# Redesigning a minibinder against an ISL3 family transposase

The target is an ISL3 family transposase from Catenibacterium.

Target sequence: MRNQYFPGAVLLCDSFHVIKNINKVLDDIRIKVGKRYQKDSTEYYLLKKFHFLILKNYNDIPFNKARYNKKLKRYIDYHQLLEIILSIDKELTEAYNLKEQYIAFNHYANSETCREWLSRIIQEYATSGITGFISLSGTLINWFDEICAS

Starting binder: MRSEEERRSDEERKRALVRQAQQLASMILELIRGGGDPELVKELRRRFNRVAFMLAKVEDRMRAQ

Structure prediction before any mutation:
């Protein structure tokens, strides 16, 4: 793959870089949510220690054996941890679901489904009410043809 | 302490900007799907970017309170 700058700009339009930008927005929301909690709170602990679960593609989260978590005082695995972490904040949950929509598009879209599917994602992002995702919908619009050609 | 009127005004402005973004995205997507005028697409995209910028400013103001 030729890695080349457009005149006057650095813009990477492949799916890897789109996903990286989406995860940046998602992580910024996680950080914002964490700032609302005391540093010794359970919520802060979960958002900080297990943030890697939010940034990992859902299908890549391993099925681990439940282990005792001292802060939660219960046995818990990664999928249960993710569910608890997302439940801390509705905007965080929505942002996570918006990320997973693009992940599914990236894995399963083909030349016949790409334009309609990407159009739906752009509309979901634009109507989300989450500023970072509204901005990302503009990025997807700008590179619509390029994303569907890859 | 911010006034209830100021907070309500910011929320109304946010809702209006989200609606504008939705309308612009829908119009742009219809043109892209139908092979519409690329100059019109560029103009609508510029409007979309301005709406997104204004939305970020409103959200920053609401958060700073």
């Amino acid at each position: 793959m030729r890695n080349q700058y457009f005149p006057g700009a650095v813009l990477l339009c492949d799916s890897f870089h789109v996903i990286k930008n989406i995860n940046k927005v998602l992580d910024d929301i996680r950080i914002k949510v964490g700032k609302r909690y005391q540093k010794d709170s359970t919520e802060y602990y979960l958002l900080k220690k297990f943030h890697f679960l939010i940034l990992k593609n859902y299908n890549d989260i391993p099925f681990n054996k439940a282990r005792y978590n001292k802060k939660l005082k219960r046995y818990i695995d990664y999928h249960q941890l993710l569910e608890i972490i997302l439940s801390i904040d509705k905007e965080l949950t929505e942002a996570y679901n918006l990320k997973e929509q693009y992940i599914a598009f990236n894995h399963y879209a083909n030349s016949e489904t790409c334009r309609e599917w990407l159009s739906r994602i752009i509309q979901e992002y634009a109507t989300s009410g989450i500023t970072g995702f509204i901005s990302l919908s503009g990025t997807l619009i700008n590179w619509f043809d390029e994303i569907c050609a890859s | 302490m911010r006034s209830e009127e100021e907070r309500r005004s910011d929320e109304e402005r946010k809702r209006a900007l989200v609606r504008q973004a939705q309308q612009l995205a829908s119009m742009i997507l219809e043109l892209i799907r139908g092979g519409g005028d690329p100059e019109l697409v560029k103009e609508l995209r510029r409007r979309f970017n301005r709406v997104a910028f204004m939305l970020a400013k409103v959200e920053d103001r609401m958060r700073a309170q």

All structures and outcomes here come from computational prediction, and none is measured in an experiment.

## Candidate 1: A25W and E59S

The A25W/E59S variant shows reduced predicted binding to the target. In the starting binder, Ala25 on the first helix lightly brushes target Ala126 and Ile141, while Glu59 on the second helix hydrogen bonds to target Thr131. The variant has no reliably modelled placement. Tryptophan may be too bulky here, but either change could be responsible. The starting design remains the current lead.

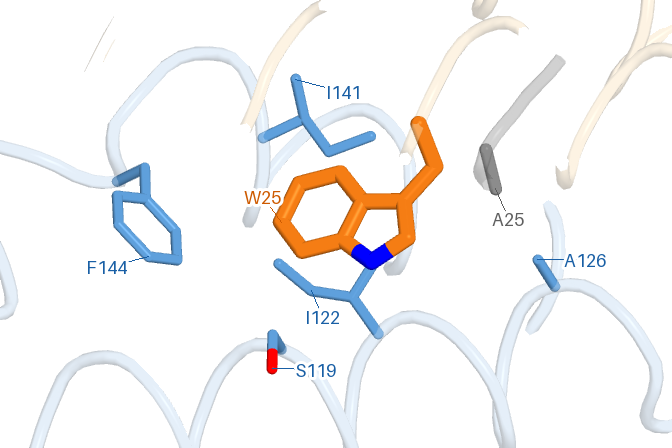
A25W near target Ala126 and Ile141, with the old side chain gray, the new one orange and target residues blue. Throughout, dashed lines are the polar contacts of just the one model drawn; some don't hold up in repeat predictions, and the text doesn't count them.

## Candidate 2: R33L

Within the binder, the R33L change increases predicted affinity for the target. Arg33, on the first helix, forms a salt bridge with target Glu116; leucine instead rests against target Arg115. Arginine's long stem offers a nonpolar surface, and covering it may be worth more than an exposed ion pair. R33L enters the current lead.

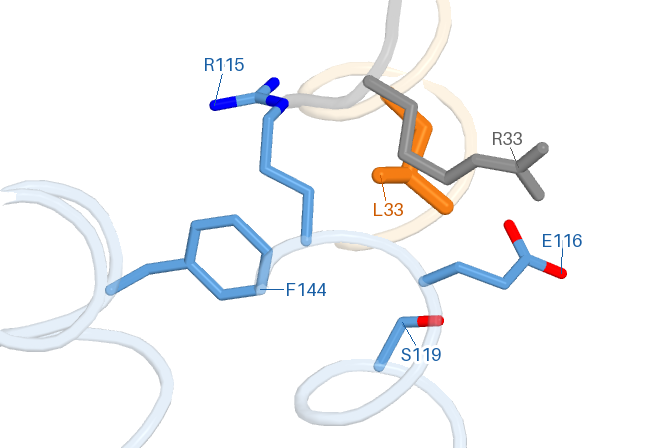
R33L beside target Arg115 and Glu116.

## Candidate 3: Q22E and E59D

In the presence of Q22E and E59D, predicted binding appears enhanced. Binder residue 22, on the first helix, lies against target Thr127 before and after. The shorter Asp59 still touches target Thr131, although without the glutamate's hydrogen bond in this model. These contacts do not explain the gain. Both changes are carried forward.

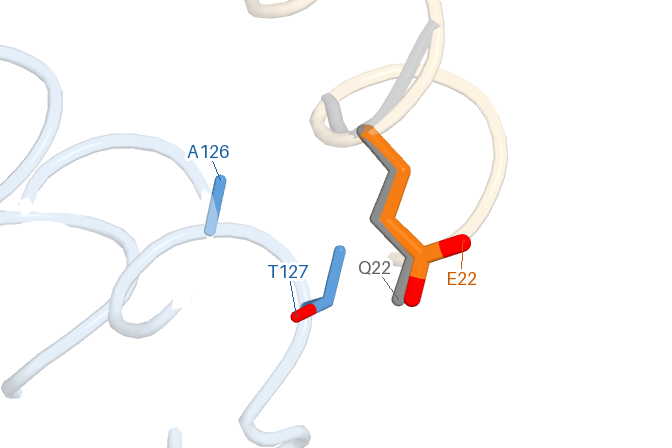
Q22E beside target Ala126 and Thr127.

## Candidate 4: R45K, F48L and L55T

Owing to R45K, F48L and L55T together, the modelled complex weakens greatly. All three lie on the binder's second helix. In the current lead, Arg45 meets target Ile141 and Asn142, Phe48 covers target Gly138, and Leu55 sits against target Thr131 and Ile134. The variant cannot be placed with confidence. Shrinking all three side chains may remove too much nonpolar contact, and the set is discarded.

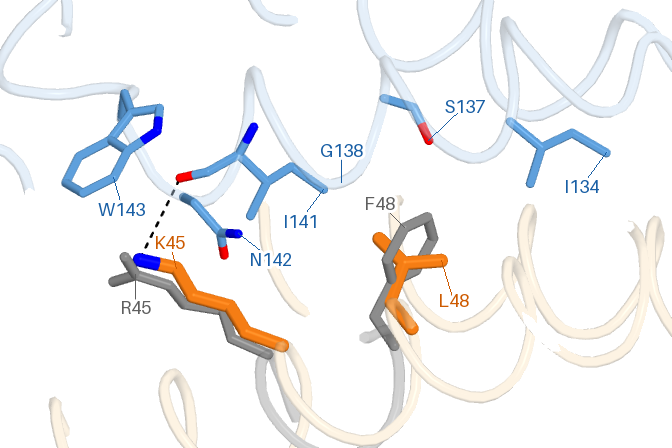
R45K and F48L near target Ile134, Gly138, Ile141 and Asn142.

## Candidate 5: A25F and L55D

A25F and L55D, within the binding region, strongly disfavor predicted binding. Again no dependable pose emerges. Phenylalanine may crowd the space between binder position 25 and target Ala126 and Ile141, while aspartate would put a charge where binder Leu55 meets the hydrophobic target Ile134. The two effects cannot be separated, and neither change is kept.

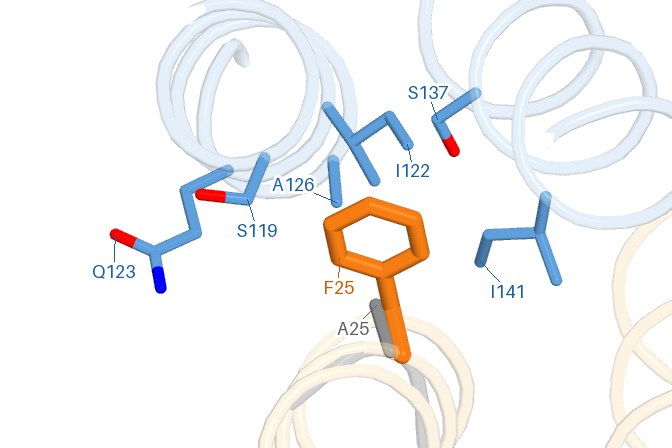
A25F near target Ala126 and Ile141, with the variant laid onto the earlier design's pose.

## Candidate 6: K14W and A56E

The K14W/A56E variant shows improved predicted binding. The binder's Lys14 and Ala56, on different helices, only graze target Thr131. Trp14 now lies against Gly129 in a target loop and hydrogen bonds to Thr131, while Glu56 reaches target Ser135 with a hydrogen bond. Glycine leaves room for a broad ring, and a carboxylate suits a serine hydroxyl, so both may contribute. Both join the current lead.

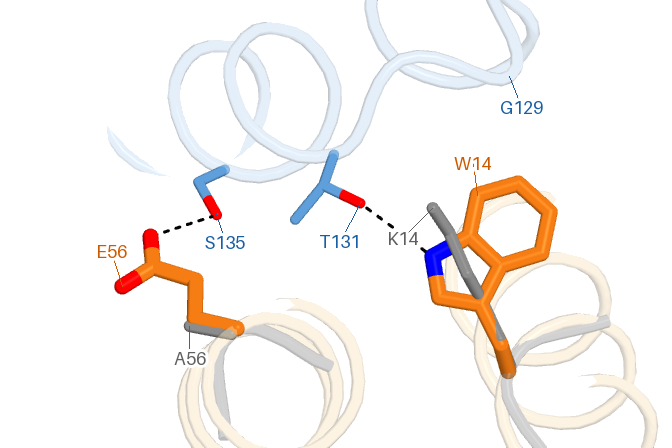
K14W and A56E with target Gly129, Thr131 and Ser135.

## Candidate 7: A52Q and E56H

Within the binder, the A52Q and E56H changes decrease predicted affinity. On the second helix, Gln52 presses against target Ser135, which alanine only skims. His56 preserves the hydrogen bond to Ser135 and also touches target Thr131. These added contacts do not account for the loss, though crowding or removal of the negative charge might. The current lead stands.

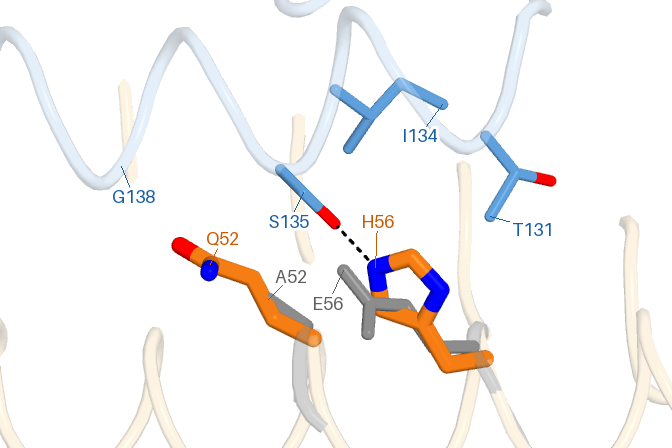
E56H and A52Q around target Thr131 and Ser135.

## Candidate 8: I32Y and D59L

In the presence of I32Y and D59L, predicted binding appears greatly diminished. Binder Ile32, on the first helix, nestles against target Phe144 and makes a backbone hydrogen bond to target Arg115. Tyrosine retains both and adds a hydrogen bond to the backbone of target Ile141. Binder Leu59, however, cannot form the hydrogen bond to target Thr131 that Asp59 makes in the current lead. That loss or the ring's bulk may outweigh the new bond. Both changes are dropped.

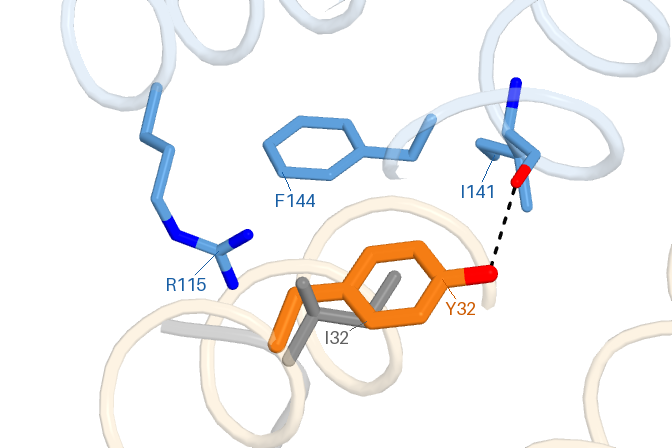
I32Y among target Arg115, Ile141 and Phe144.

## Candidate 9: I32S and A52M

Owing to I32S and A52M, the modelled complex weakens. Binder Ser32 loses isoleucine's contacts with target Arg115 and Phe144, and binder Trp14 also loses its hydrogen bond to target Thr131. Binder Met52 gains contact with target Ile134 and Ser135. One plausible reading is that this does not repay the loss of a hydrophobic side chain beside Phe144. The current lead is retained.

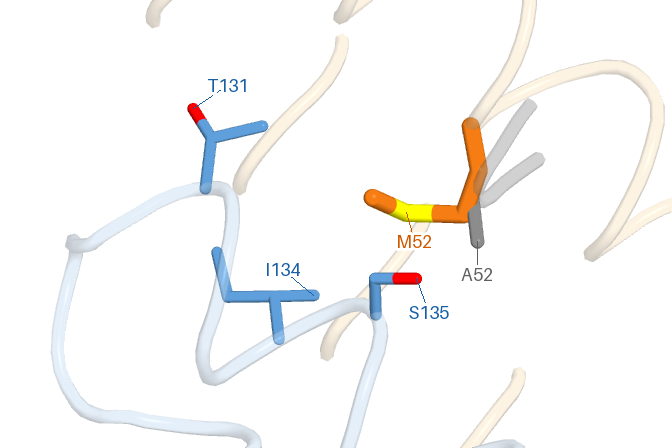
A52M near target Ile134 and Ser135.

## Candidate 10: A25V and R50E

Together, A25V and R50E favor predicted binding to the target. Binder Val25 fits against target Ala126 and Ile141, which alanine scarcely reaches, suggesting that a modest nonpolar enlargement fills a gap. Binder position 50, on the second helix, has no persistent target contact with either residue, but its charge reversal could act indirectly. Both changes enter the current lead.

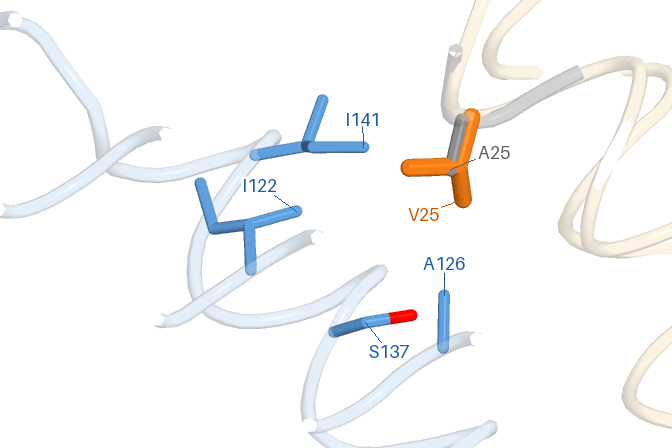
A25V beside target Ala126 and Ile141.

## Candidate 11: L29S, F48Q and D59N

The L29S/F48Q/D59N variant shows sharply reduced predicted binding. In the current lead, Leu29 on the first helix contacts target Ser119, Ile122 and Gln123, Phe48 covers target Ile134 and Gly138, and Asp59 bonds to target Thr131. The variant's position on the target is uncertain. Making two hydrophobic side chains polar probably undermines the interface, though Asn59 may contribute. None is adopted.

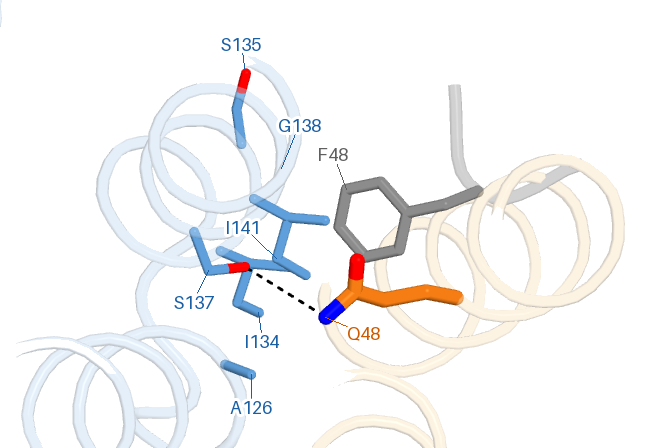
F48Q near target Ile134 and Gly138.

## Candidate 12: E22A and R45I

Within the binder, the E22A and R45I changes leave predicted affinity about the same. Ala22 keeps only a glancing contact with target Thr127. Ile45 still lies against target Ile141 but gives up arginine's contact and hydrogen bond with target Asn142. The lost interactions seem dispensable, unless the changes offset each other. The current lead stays.

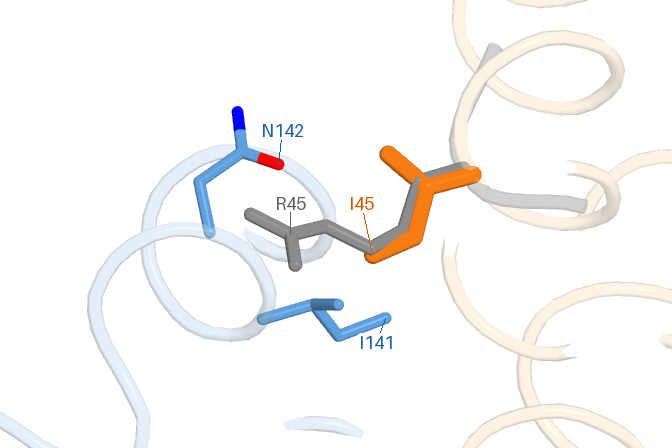
R45I beside target Ile141 and Asn142.

## Candidate 13: E22K, V25T and E56Q

In the presence of E22K, V25T and E56Q, predicted binding appears much diminished. In the binder, Lys22 still touches target Thr127, Thr25 keeps target Ala126 but loses Ile141, and Gln56 loses the hydrogen bond to target Ser135. Threonine resembles valine in shape, but its hydroxyl may suit this nonpolar site poorly. The shift toward positive charge could also matter. The set is rejected.

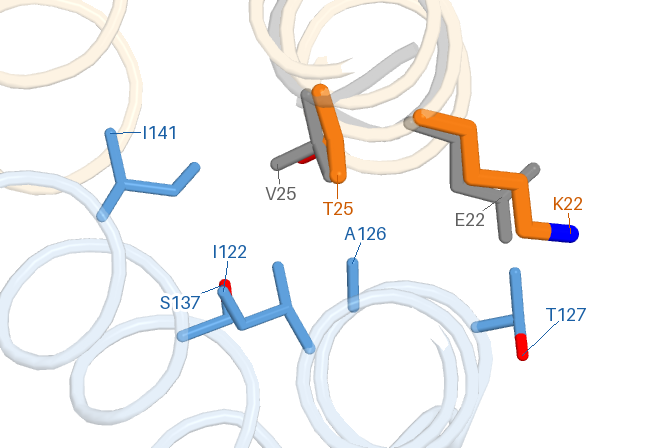
V25T and E22K near target Ala126, Thr127 and Ile141.

## Candidate 14: E56Q and D59S

Owing to E56Q and D59S, the modelled complex weakens. Binder Ser59 preserves aspartate's contact and hydrogen bond with target Thr131, whereas binder Gln56 again fails to bond to target Ser135. The missing bond is a possible cause, as is the removal of two negative charges. The current lead keeps both acids.

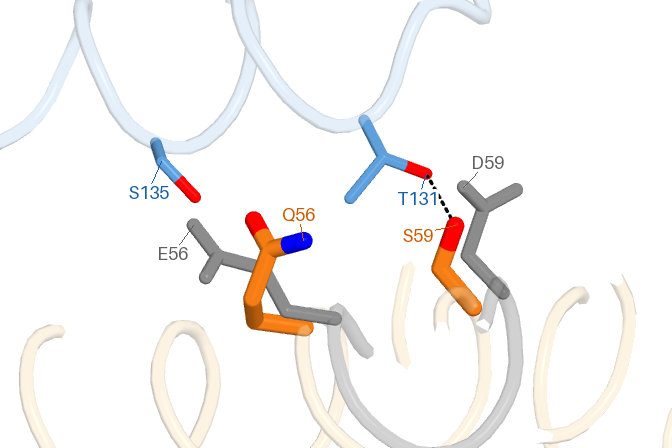
E56Q and D59S with target Thr131 and Ser135.

## Candidate 15: A21S and D59N

A21S and D59N, within the binding region, disfavor predicted binding. Binder residue 21, on the first helix, just grazes target Ile134 in either form, and binder Asn59 maintains the hydrogen bond to target Thr131. The contacts leave the decline unexplained; a neutral amide may be a weaker partner than a carboxylate, or serine may support the helix less well. Neither is kept.

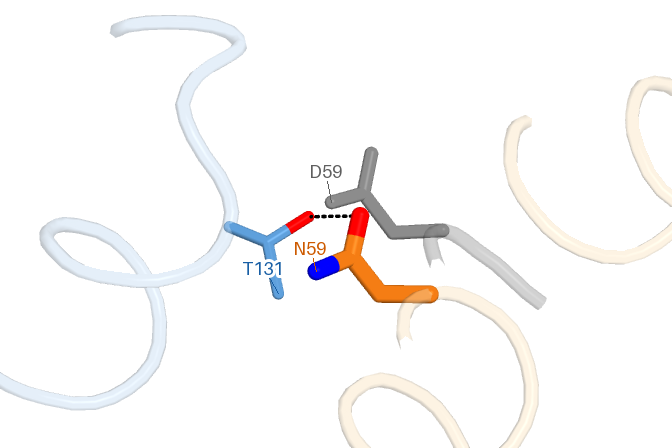
D59N beside target Thr131.

## Candidate 16: R45K, F48L and R63Q

The R45K/F48L/R63Q variant shows improved predicted binding. Binder Lys45 retains target Ile141 but releases Asn142, and binder Leu48 retains target Gly138 but releases Ile134. Near the end of the second helix, Gln63 still touches target Lys32 without arginine's positive charge, plausibly relieving repulsion. R45K and F48L also appear in candidate 4, which casts suspicion on L55T there, although the rest of the binder differs too. All three changes are kept.

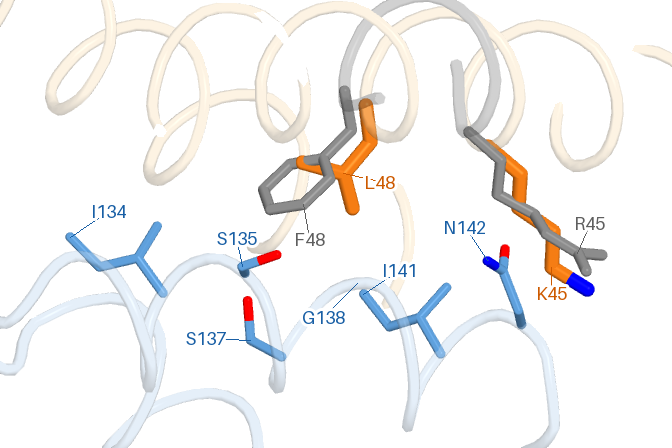
F48L and R45K near target Ile134, Gly138, Ile141 and Asn142.

## The resulting design

Candidate 16 is the best overall, with a confidently modelled interface and far better predicted binding than the starting design. It carries K14W, Q22E, A25V, R33L, R45K, F48L, R50E, A56E, E59D and R63Q.

Final binder: MRSEEERRSDEERWRALVRQAEQLVSMILELILGGGDPELVKELKRRLNEVAFMLEKVDDRMQAQ

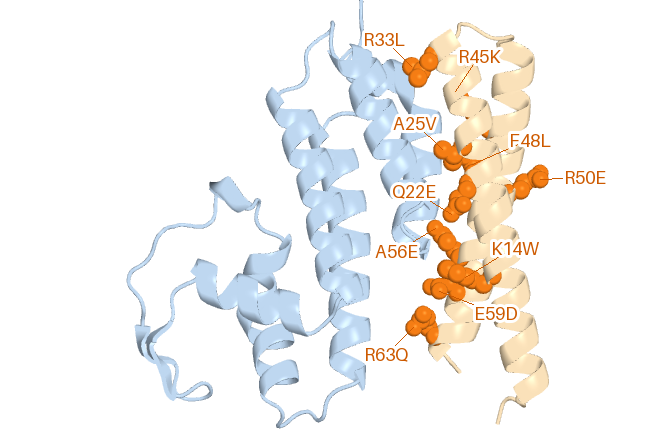
The final complex, with the target pale blue, the binder pale orange and side chains that differ from the start as orange spheres.

## What the target asks of a binder

The predictions favor a nonpolar face of moderately sized side chains. On the binder's first helix, Val25 meets target Ala126 and Ile141, Ile28 meets Ile141, Leu29 meets Ile122, Ile32 meets Phe144 and Leu33 meets Arg115. On the second, Leu48 covers target Gly138 and Leu55 meets Ile134. Only R33L is tested alone, so the other preferences are inferred from combinations.

Around this face, the favored binder has tryptophan at 14 beside target Gly129 and Thr131, acids at 56 and 59 bonding to target Ser135 and Thr131, and a neutral residue at 63 beside target Lys32. Binder positions 22 and 45 appear more tolerant.

The predictions argue against aromatic residues at binder positions 25 and 32, polar replacements at 25, 29, 32, 48 and 55, enlargement at 52, and loss of the acids at 56 and 59. Added contacts alone do not ensure better predicted binding; size, polarity and charge appear to matter as well.